The target was a knottin scorpion toxin-like domain-containing protein from Spermatophyta.

Target sequence: MDLSPKLSAVILLLLLLGSTGMECHSQSHRFKGPCVRDANCATVCLTEGFTGGKCEGFRSRCFCIKSC

Starting antibody Fv, numbered sequentially along each chain: VH: EVQLVQSGPELKKPGASVKVSCKASGYTFTSPYINWVRQAPGQGLEWMGWINTGTGETTYADDFKGRFVFSLDTSVSTAYLQISSLKAEDTAVYYCERIDQFDNWGQGTLVTVSS VL: DIQVTQSPSSLSASVGDRVTITCITSTDVLGVLNWYQQKPGKVPKLLISGASILQPGVPSRFSGSGSGTDFTLTISSLQPEDVATYYCLQSYESTMTFGQGTKVEIK

Here is the predicted structure of the unmutated complex.
Amino acid sequence: MDLSPKLSAVILLLLLLGSTGMECHSQSHRFKGPCVRDANCATVCLTEGFTGGKCEGFRSRCFCIKSC
Amino acid sequence: EVQLVQSGPELKKPGASVKVSCKASGYTFTSPYINWVRQAPGQGLEWMGWINTGTGETTYADDFKGRFVFSLDTSVSTAYLQISSLKAEDTAVYYCERIDQFDNWGQGTLVTVSS
Amino acid sequence: DIQVTQSPSSLSASVGDRVTITCITSTDVLGVLNWYQQKPGKVPKLLISGASILQPGVPSRFSGSGSGTDFTLTISSLQPEDVATYYCLQSYESTMTFGQGTKVEIK
Repeated sequence: MDLSPKLSAVILLLLLLGSTGMECHSQSHRFKGPCVRDANCATVCLTEGFTGGKCEGFRSRCFCIKSC
Repeated sequence: EVQLVQSGPELKKPGASVKVSCKASGYTFTSPYINWVRQAPGQGLEWMGWINTGTGETTYADDFKGRFVFSLDTSVSTAYLQISSLKAEDTAVYYCERIDQFDNWGQGTLVTVSS
Repeated sequence: DIQVTQSPSSLSASVGDRVTITCITSTDVLGVLNWYQQKPGKVPKLLISGASILQPGVPSRFSGSGSGTDFTLTISSLQPEDVATYYCLQSYESTMTFGQGTKVEIK
């Protein structure tokens, strides 16, 4: 099945936008205690439907990260 | 280079007090937490608690609520562990650890409590 | 405080053996479990954070796995320099808890 050139370009542009798109950050609702290691934050964030996590701020809070 | 340098060994009698120091050098505090960890001779690691170097907030493990007090002197980048009313079972090596992406441990301070 | 039970307390294995160490937590720690190595006469050293992420410079024969309450450290091929005591640490809540330790020896 051949896609139209315009539809193929739109699909390619959407793929490029997805690969270079915005990061969405949301404070973890499940992380407790001090956030000092990004790997620990990330493992909690996976349980919240995110793809990564980062410890941020003076209060050492866990922020979950995904492409949006 | 990041270093945590602890005070030297202490020999104390039961009932005395001791203050262990942990001086940080070679870094700007990017993680504000210092753990204190005890290891009695031939035994495992015990987490005693942490202190937030930015706020002074402390948290202690249940077994270390009481005679164990964490404090700071930020003017000299030093954390302290004070143990009052020393008992023989307080004989141990006491470590400070900066909690960060990469761990950094002091060399340990042996406190010996003997009559 | 969350309880952490580590097993075995000690083991003896030959060079090249696969070694497995287990930690069980009293409640779900959402993967916030770290592994430490302490060689005789040395200070502890972080090996793994987030249950499975190796620290830089840690040999690839070390791996971590697990979720919920059950966690495992594996050494795929034991080497003489791996003689040490290994500890897990849960750091999910405001208080932290070490496992009791596993002493690994070469037989």

Every structure and effect reported here was computed by a predictive model, not measured.

## Mutant 1: light S49->T

Light S49, a framework residue, only grazed target R37, A39 and N40. Predicted binding after S49->T was stronger, and this mutant replaced the starting design as the parent. T49 packed against target R37, and light L30 gained a backbone hydrogen bond to target T43. Threonine keeps the hydroxyl and adds a methyl group, which probably gave the arginine a little more surface to rest on.

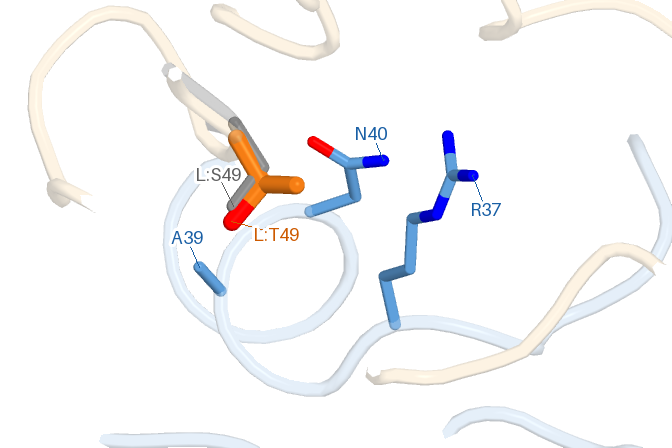
Light S49->T beside target R37, A39 and N40, with the old side chain in gray, the new one in orange and the target's residues in blue. Throughout, dashed lines are the polar contacts of just the one model drawn; the text follows the consensus of the predictions, so the two can differ.

## Mutant 2: heavy I99->G

Heavy I99, in CDR-H3, lay against target V36. Modeling suggested that, upon I99->G, the binder lost much of its affinity, so the parent was kept. The mutant could not be placed reliably on the target. Glycine probably removed a hydrophobic contact with the valine and loosened the loop as well.

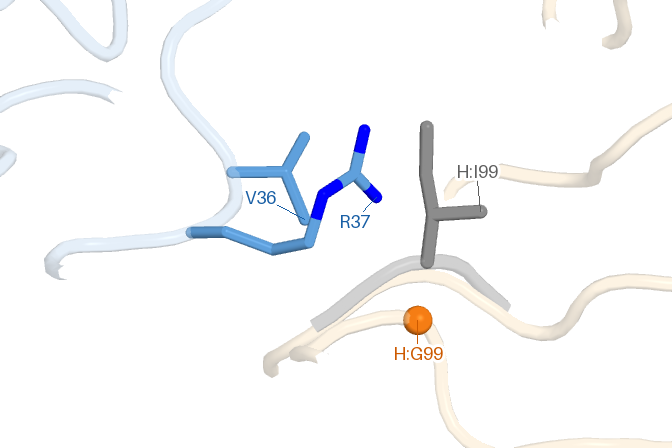
Heavy I99->G with target V36 and R37.

## Mutant 3: heavy Y33->D / light V32->S / light G50->S

Heavy Y33 covered target P34, V36 and S60. Light V32 rested on target N40, which also hydrogen-bonded to the backbone of light G50. Given these edits, the mutant was expected to fall far short of the parent in binding, and it was set aside. No dependable binding geometry emerged. Aspartate is a poor partner for proline and valine, but the two changes around target N40 may have mattered as much.

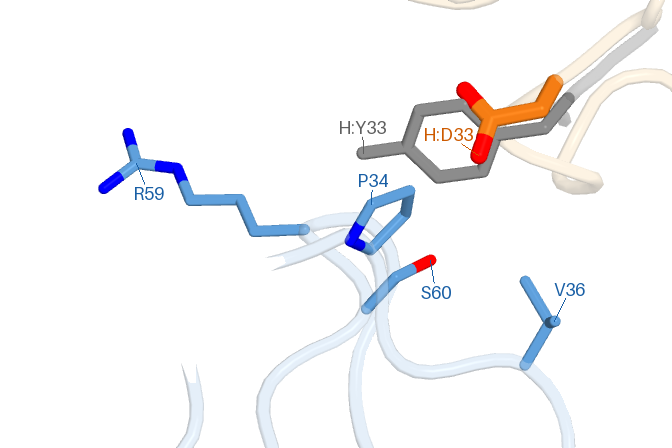
Heavy Y33->D, overlaid on the parent's pose, with target P34, V36, R59 and S60.

## Mutant 4: heavy Q101->V / light L30->Q / light E93->N

Heavy Q101 packed against target R37 and D38 and hydrogen-bonded to both the backbone and side chain of D38. Light L30 contacted target R30, T43 and V44, while light E93 skimmed target K32, G33 and P34. With the parent as the baseline, these edits sharply lowered predicted affinity and were dropped. The binding mode became uncertain. Valine cannot make side-chain hydrogen bonds and glutamine is less hydrophobic than leucine, so either edit could have contributed.

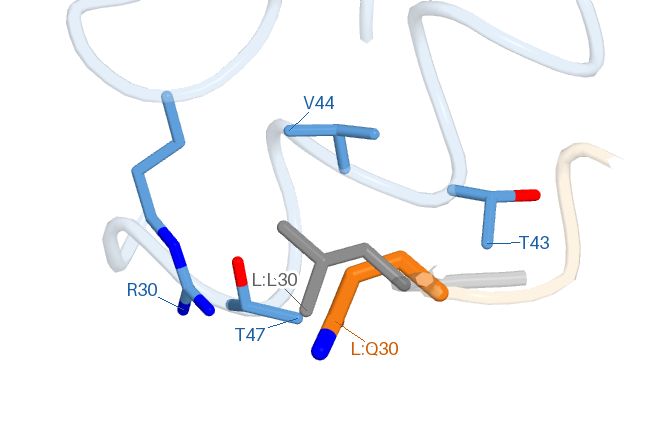
Light L30->Q with target R30, T43, V44 and T47.

## Mutant 5: heavy Q101->W

This edit changed only heavy Q101, the hydrogen-bonding partner of target D38. The mutant's computed affinity decreased greatly, and the parent stayed. The model found no convincing arrangement of the complex. A bulky indole presumably could neither fit beside target R37 and D38 nor reproduce the hydrogen bonds of an amide.

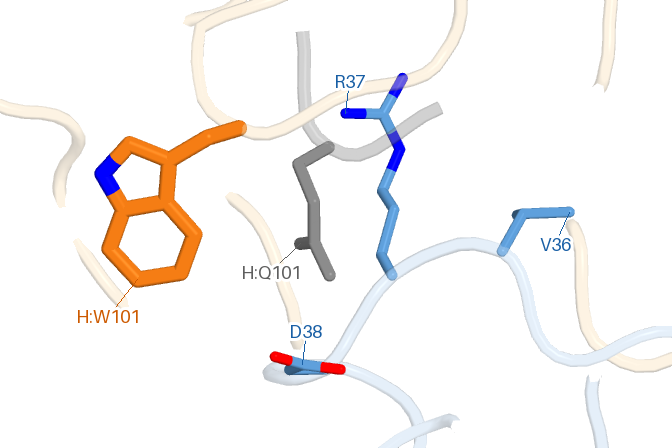
Heavy Q101->W with target V36, R37 and D38.

## Mutant 6: light N34->Q

Light N34, in CDR-L1, hydrogen-bonded to target N40. Swapping in glutamine was predicted to give a stronger binder, and the mutant became the parent. Q34 kept the bond to target N40 and added one to target R37, probably because the extra methylene brought its amide within reach of both. This apparently outweighed losses at light Y92, which gave up its packing against target R30 and a backbone hydrogen bond with target G33.

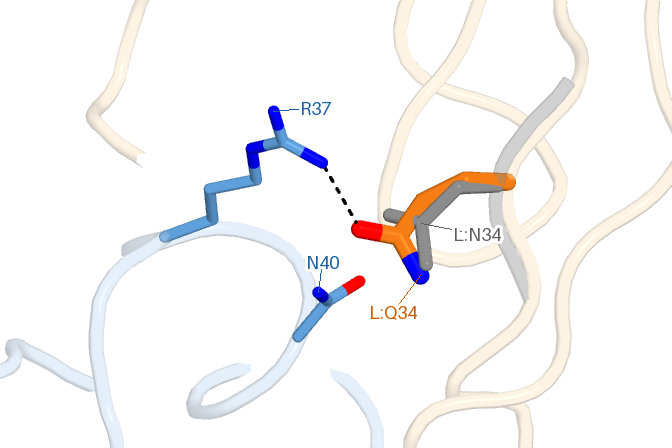
Light N34->Q with target R37 and N40.

## Mutant 7: heavy S31->W / light V32->D / light Y92->D

Heavy S31 brushed target V36, and light V32 sat against target N40. Light Y92 hydrogen-bonded to the backbone of target R30 and leaned on target K32. Predicted binding after these edits was far weaker, and none was retained. No trustworthy pose remained. Although aspartate might seem to suit the basic R30 and K32, it lacks the reach and packing surface of tyrosine. That edit's share of the loss could not be isolated.

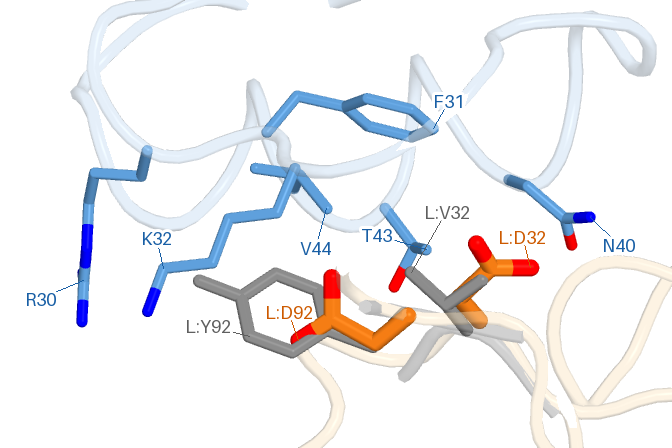
Light V32->D / light Y92->D, overlaid on the parent's pose, with target R30, F31, K32, N40, T43 and V44.

## Mutant 8: heavy Y33->H

The ring of heavy Y33, in CDR-H1, lay across target P34, V36 and S60. Modeling suggested that, upon Y33->H, the binder lost affinity, so tyrosine stayed. H33 still packed against target P34 and V36 but no longer against S60. A smaller, more polar ring was probably a poorer cover for this largely nonpolar patch.

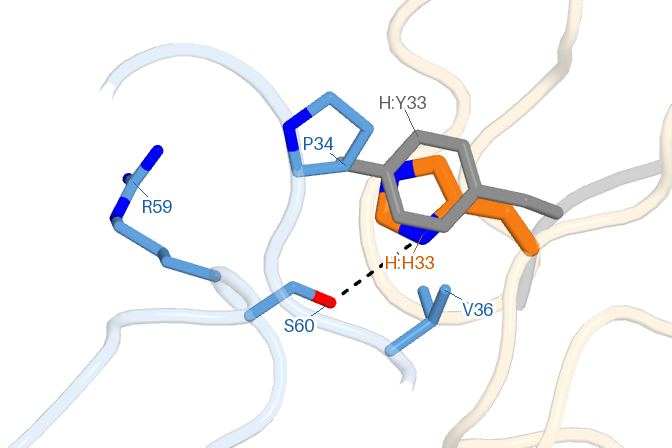
Heavy Y33->H with target P34, V36, R59 and S60.

## Mutant 9: heavy D100->N / light T49->S / light Q55->E

Heavy D100 made a backbone hydrogen bond to target R37. In the current parent, light T49 only skirted target R37, A39 and N40, and light Q55 had no consistent target contact. Given these edits, the mutant was expected to fall short of the parent in binding, and it was not adopted.

The edited positions kept much the same contacts. Elsewhere, heavy D103 gained a salt bridge with target R37, and light G50 a backbone hydrogen bond to target T43. However, light Q34 and light L46 lost their hold on that arginine. Undoing the helpful threonine may have unsettled its surroundings, though no single edit could be blamed.

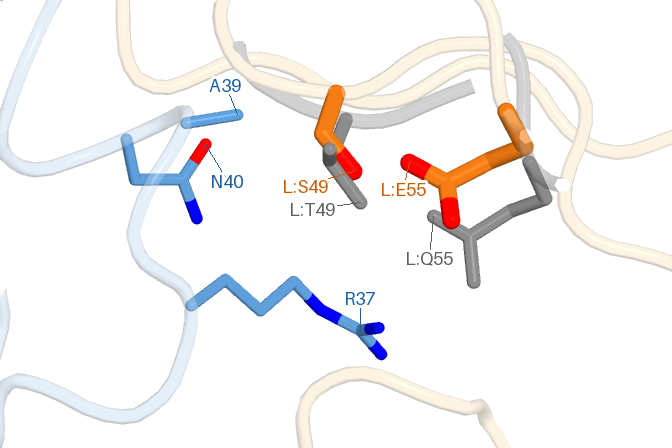
Light T49->S / light Q55->E with target R37, A39 and N40.

## Mutant 10: heavy S31->D / heavy Y33->L / light L30->D

Heavy S31 lay at the fringe of target V36, and heavy Y33 covered target P34, V36 and S60. Light L30 packed against target R30 and V44, with a backbone hydrogen bond to target T43. Relative to the parent, these edits greatly lowered modeled affinity and were discarded. The model could not settle on a pose. Losing an aromatic ring on one chain and placing a charge beside target V44 on the other plausibly weakened two nonpolar contacts at once.

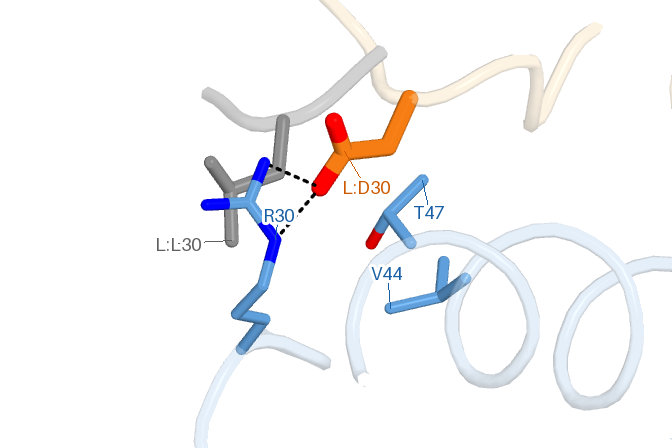
Light L30->D with target R30, V44 and T47.

## Mutant 11: heavy I99->V / heavy D103->G / light G31->D

Heavy I99 packed against target V36. Heavy D103 had only marginal contact with target R37, as did light G31 with target T43. The mutant's predicted affinity decreased steeply, leaving the parent in place. Its position on the target was poorly defined. The parent's contacts did not readily explain so large a loss, though removing one glycine and introducing another may have altered the loop shapes.

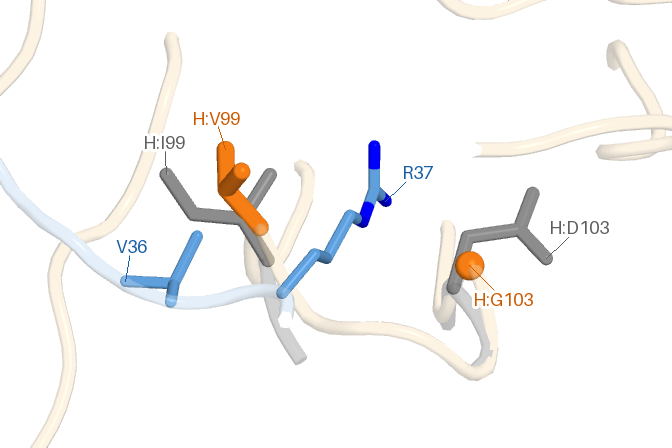
Heavy I99->V / heavy D103->G, overlaid on the parent's pose, with target V36 and R37.

## Mutant 12: heavy Y33->F / light L33->R / light G50->Y

Heavy Y33 rested on target P34, V36 and S60. Light L33 scarcely reached target N40, to which light G50 made a backbone hydrogen bond. Swapping in these residues was predicted to leave a much weaker binder, and the parent was kept. No credible complex was obtained. Phenylalanine preserved the ring, so the drastic light-chain edits near target N40 seemed likelier causes, although this remained untested.

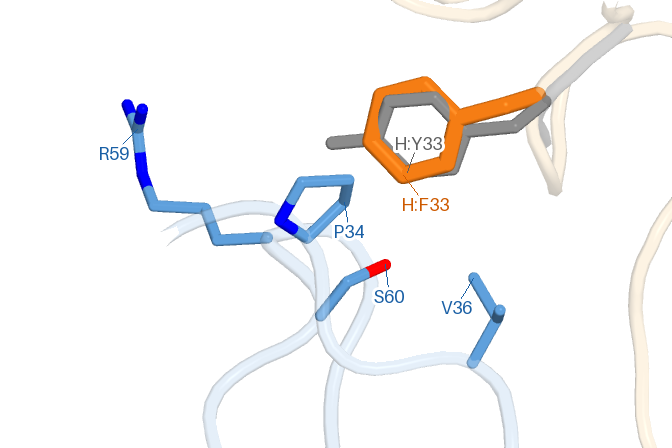
Heavy Y33->F, overlaid on the parent's pose, with target P34, V36, R59 and S60.

## Mutant 13: heavy D100->N / heavy Q101->N / heavy F102->L

In CDR-H3, heavy D100 bonded to target R37 through the backbone. Heavy Q101 packed against target R37 and D38 and hydrogen-bonded to the latter, while heavy F102 had no lasting target contact. Predicted binding after these edits was stronger, and the mutant became the parent.

N100 preserved the backbone bond. N101 no longer packed against target R37 but kept its packing and hydrogen bonds with target D38, and L102 stayed clear of the target. Heavy I99 now also packed against target R37, and heavy D103 formed a salt bridge with it. The revised loop probably fitted the arginine more closely, but the credit belonged to the edits as a group. D100->N and the same salt bridge had both appeared in mutant 9 without a net predicted gain.

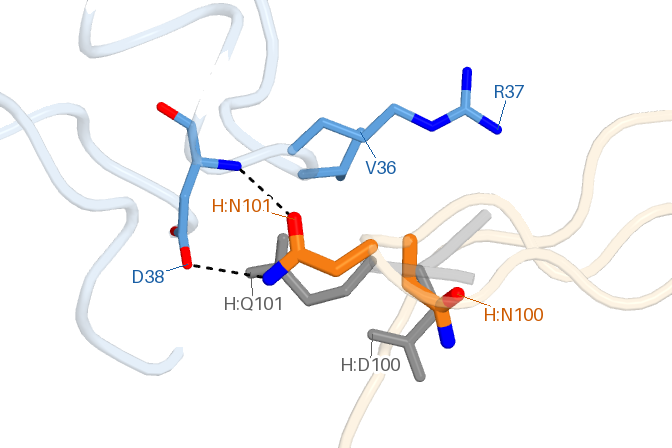
Heavy Q101->N / heavy D100->N with target V36, R37 and D38.

## Mutant 14: heavy I99->G / light S91->D / light E93->D

Heavy I99 now lay against both target V36 and R37. Light S91 grazed target N40, and light E93 packed against target K32. Modeling suggested that, upon these edits, the binder lost a great deal of affinity, so they were not carried forward.

D91 formed a salt bridge with target R37 and hydrogen bonds to target N40, G99 made a backbone bond to R37, and some new packing appeared elsewhere. However, D93 lost touch with the target, heavy Y33 came off target P34, and heavy N100 and N101 lost their backbone bonds with target R37 and D38. The new contacts apparently could not compensate for the disturbed heavy-chain grip.

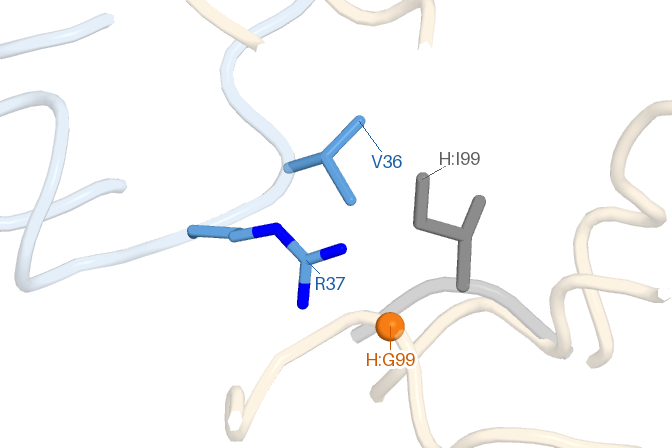
Heavy I99->G with target V36 and R37.

## Mutant 15: light G50->V

Light G50, in CDR-L2, made a backbone hydrogen bond to target N40. Given G50->V, the mutant was expected to bind far less well than the parent, and glycine stayed. V50 packed against target A39, N40 and T43, but the backbone bond disappeared. Despite a few gains elsewhere, light Q34 and L46 lost target R37, and light I53 lost target A39. The side chain probably acted as a wedge against the target's helix.

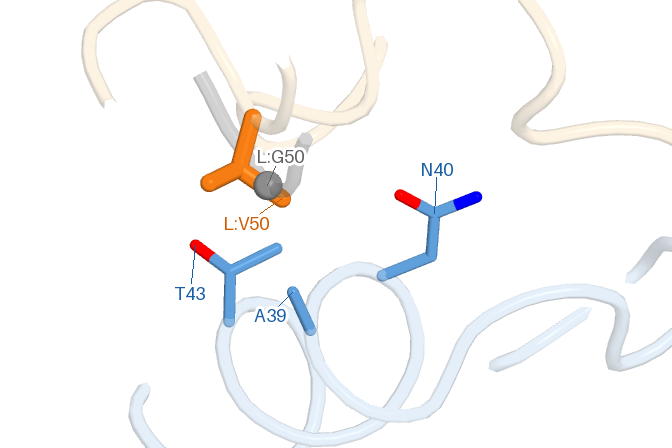
Light G50->V with target A39, N40 and T43.

## Mutant 16: heavy P32->F

Heavy P32, in CDR-H1, made only glancing contact with target S60. With the parent as the baseline, P32->F sharply lowered computed affinity and was dropped. The mutant's placement was unreliable. So light a contact did not explain the loss; proline may instead have shaped the loop that presents heavy Y33, or phenylalanine may have been too large.

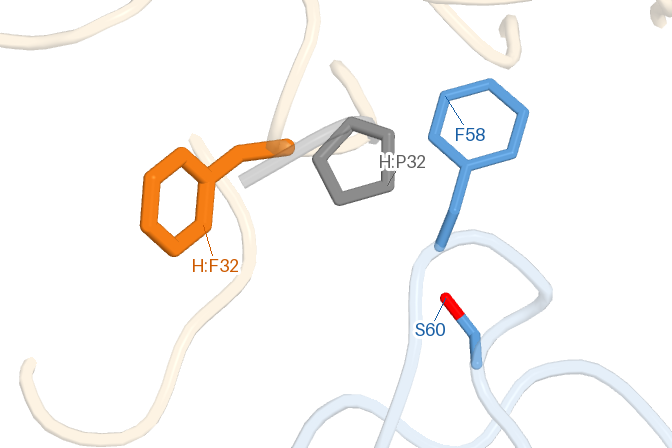
Heavy P32->F, overlaid on the parent's pose, with target F58 and S60.

## Mutant 17: heavy I99->G

This edit revisited heavy I99 on its own, in a parent where it packed against target V36 and R37. The mutant's predicted affinity decreased greatly, and isoleucine was retained. G99 hardly reached either residue. Heavy Y33 gained packing against target S60, but heavy D103 and light Q34 lost their bonds to target R37. Isoleucine therefore seemed both to cover the valine and to brace the arginine for its polar partners.

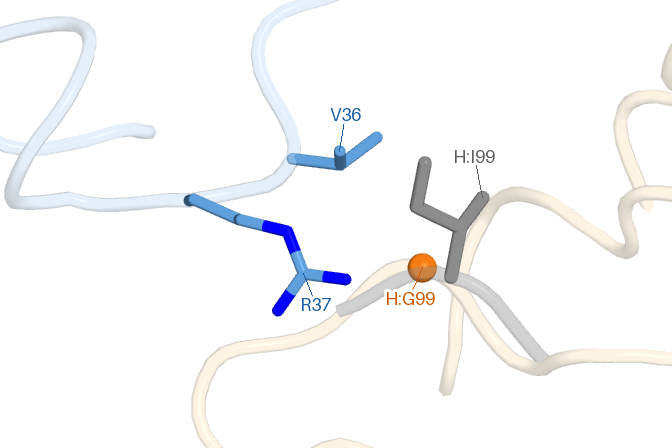
Heavy I99->G with target V36 and R37.

## The final design and the target's preferences

The best design was mutant 13, carrying heavy D100->N / heavy Q101->N / heavy F102->L / light N34->Q / light S49->T. It was predicted to bind far better than the starting design, with moderate confidence in its modeled interface.

Final sequence: VH: EVQLVQSGPELKKPGASVKVSCKASGYTFTSPYINWVRQAPGQGLEWMGWINTGTGETTYADDFKGRFVFSLDTSVSTAYLQISSLKAEDTAVYYCERINNLDNWGQGTLVTVSS VL: DIQVTQSPSSLSASVGDRVTITCITSTDVLGVLQWYQQKPGKVPKLLITGASILQPGVPSRFSGSGSGTDFTLTISSLQPEDVATYYCLQSYESTMTFGQGTKVEIK

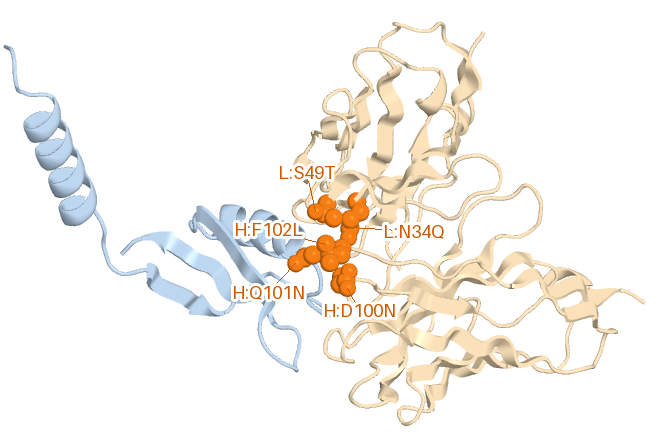
The whole final complex, with the target in pale blue, the binder in pale orange and side chains that differ from the start as orange spheres.

The predictions favored enclosing target R37 with both chains. Acidic heavy E97 and D103 supplied salt bridges, light Q34, light Y36 and the backbone at heavy N100 supplied hydrogen bonds, and hydrophobic heavy I99 and light L46 supplied packing. Nearby, threonine was preferred to serine at light 49.

On the target's loop, the predictions favored nonpolar cover for P34 and V36, provided by aromatic heavy Y33 and W50 and aliphatic heavy I99. On its helix, they favored amides of suitable length: heavy N101 for D38, and light Q34 for N40. Glycine at light 50 let the backbone approach target N40, with light V32 and I53 packing alongside. Light L30, Y92 and E93 covered target R30, K32 and V44, although their edits were tested only in combination.

The predictions disfavored removing the side chain at heavy 99, shrinking heavy Y33 to histidine, and adding bulk at heavy 32, heavy 101 or light 50. Extra contacts, even salt bridges, did not pay when existing ones around target R37 and D38 were lost. The predicted gains came from modest changes in side-chain size and chemistry that left this network in place.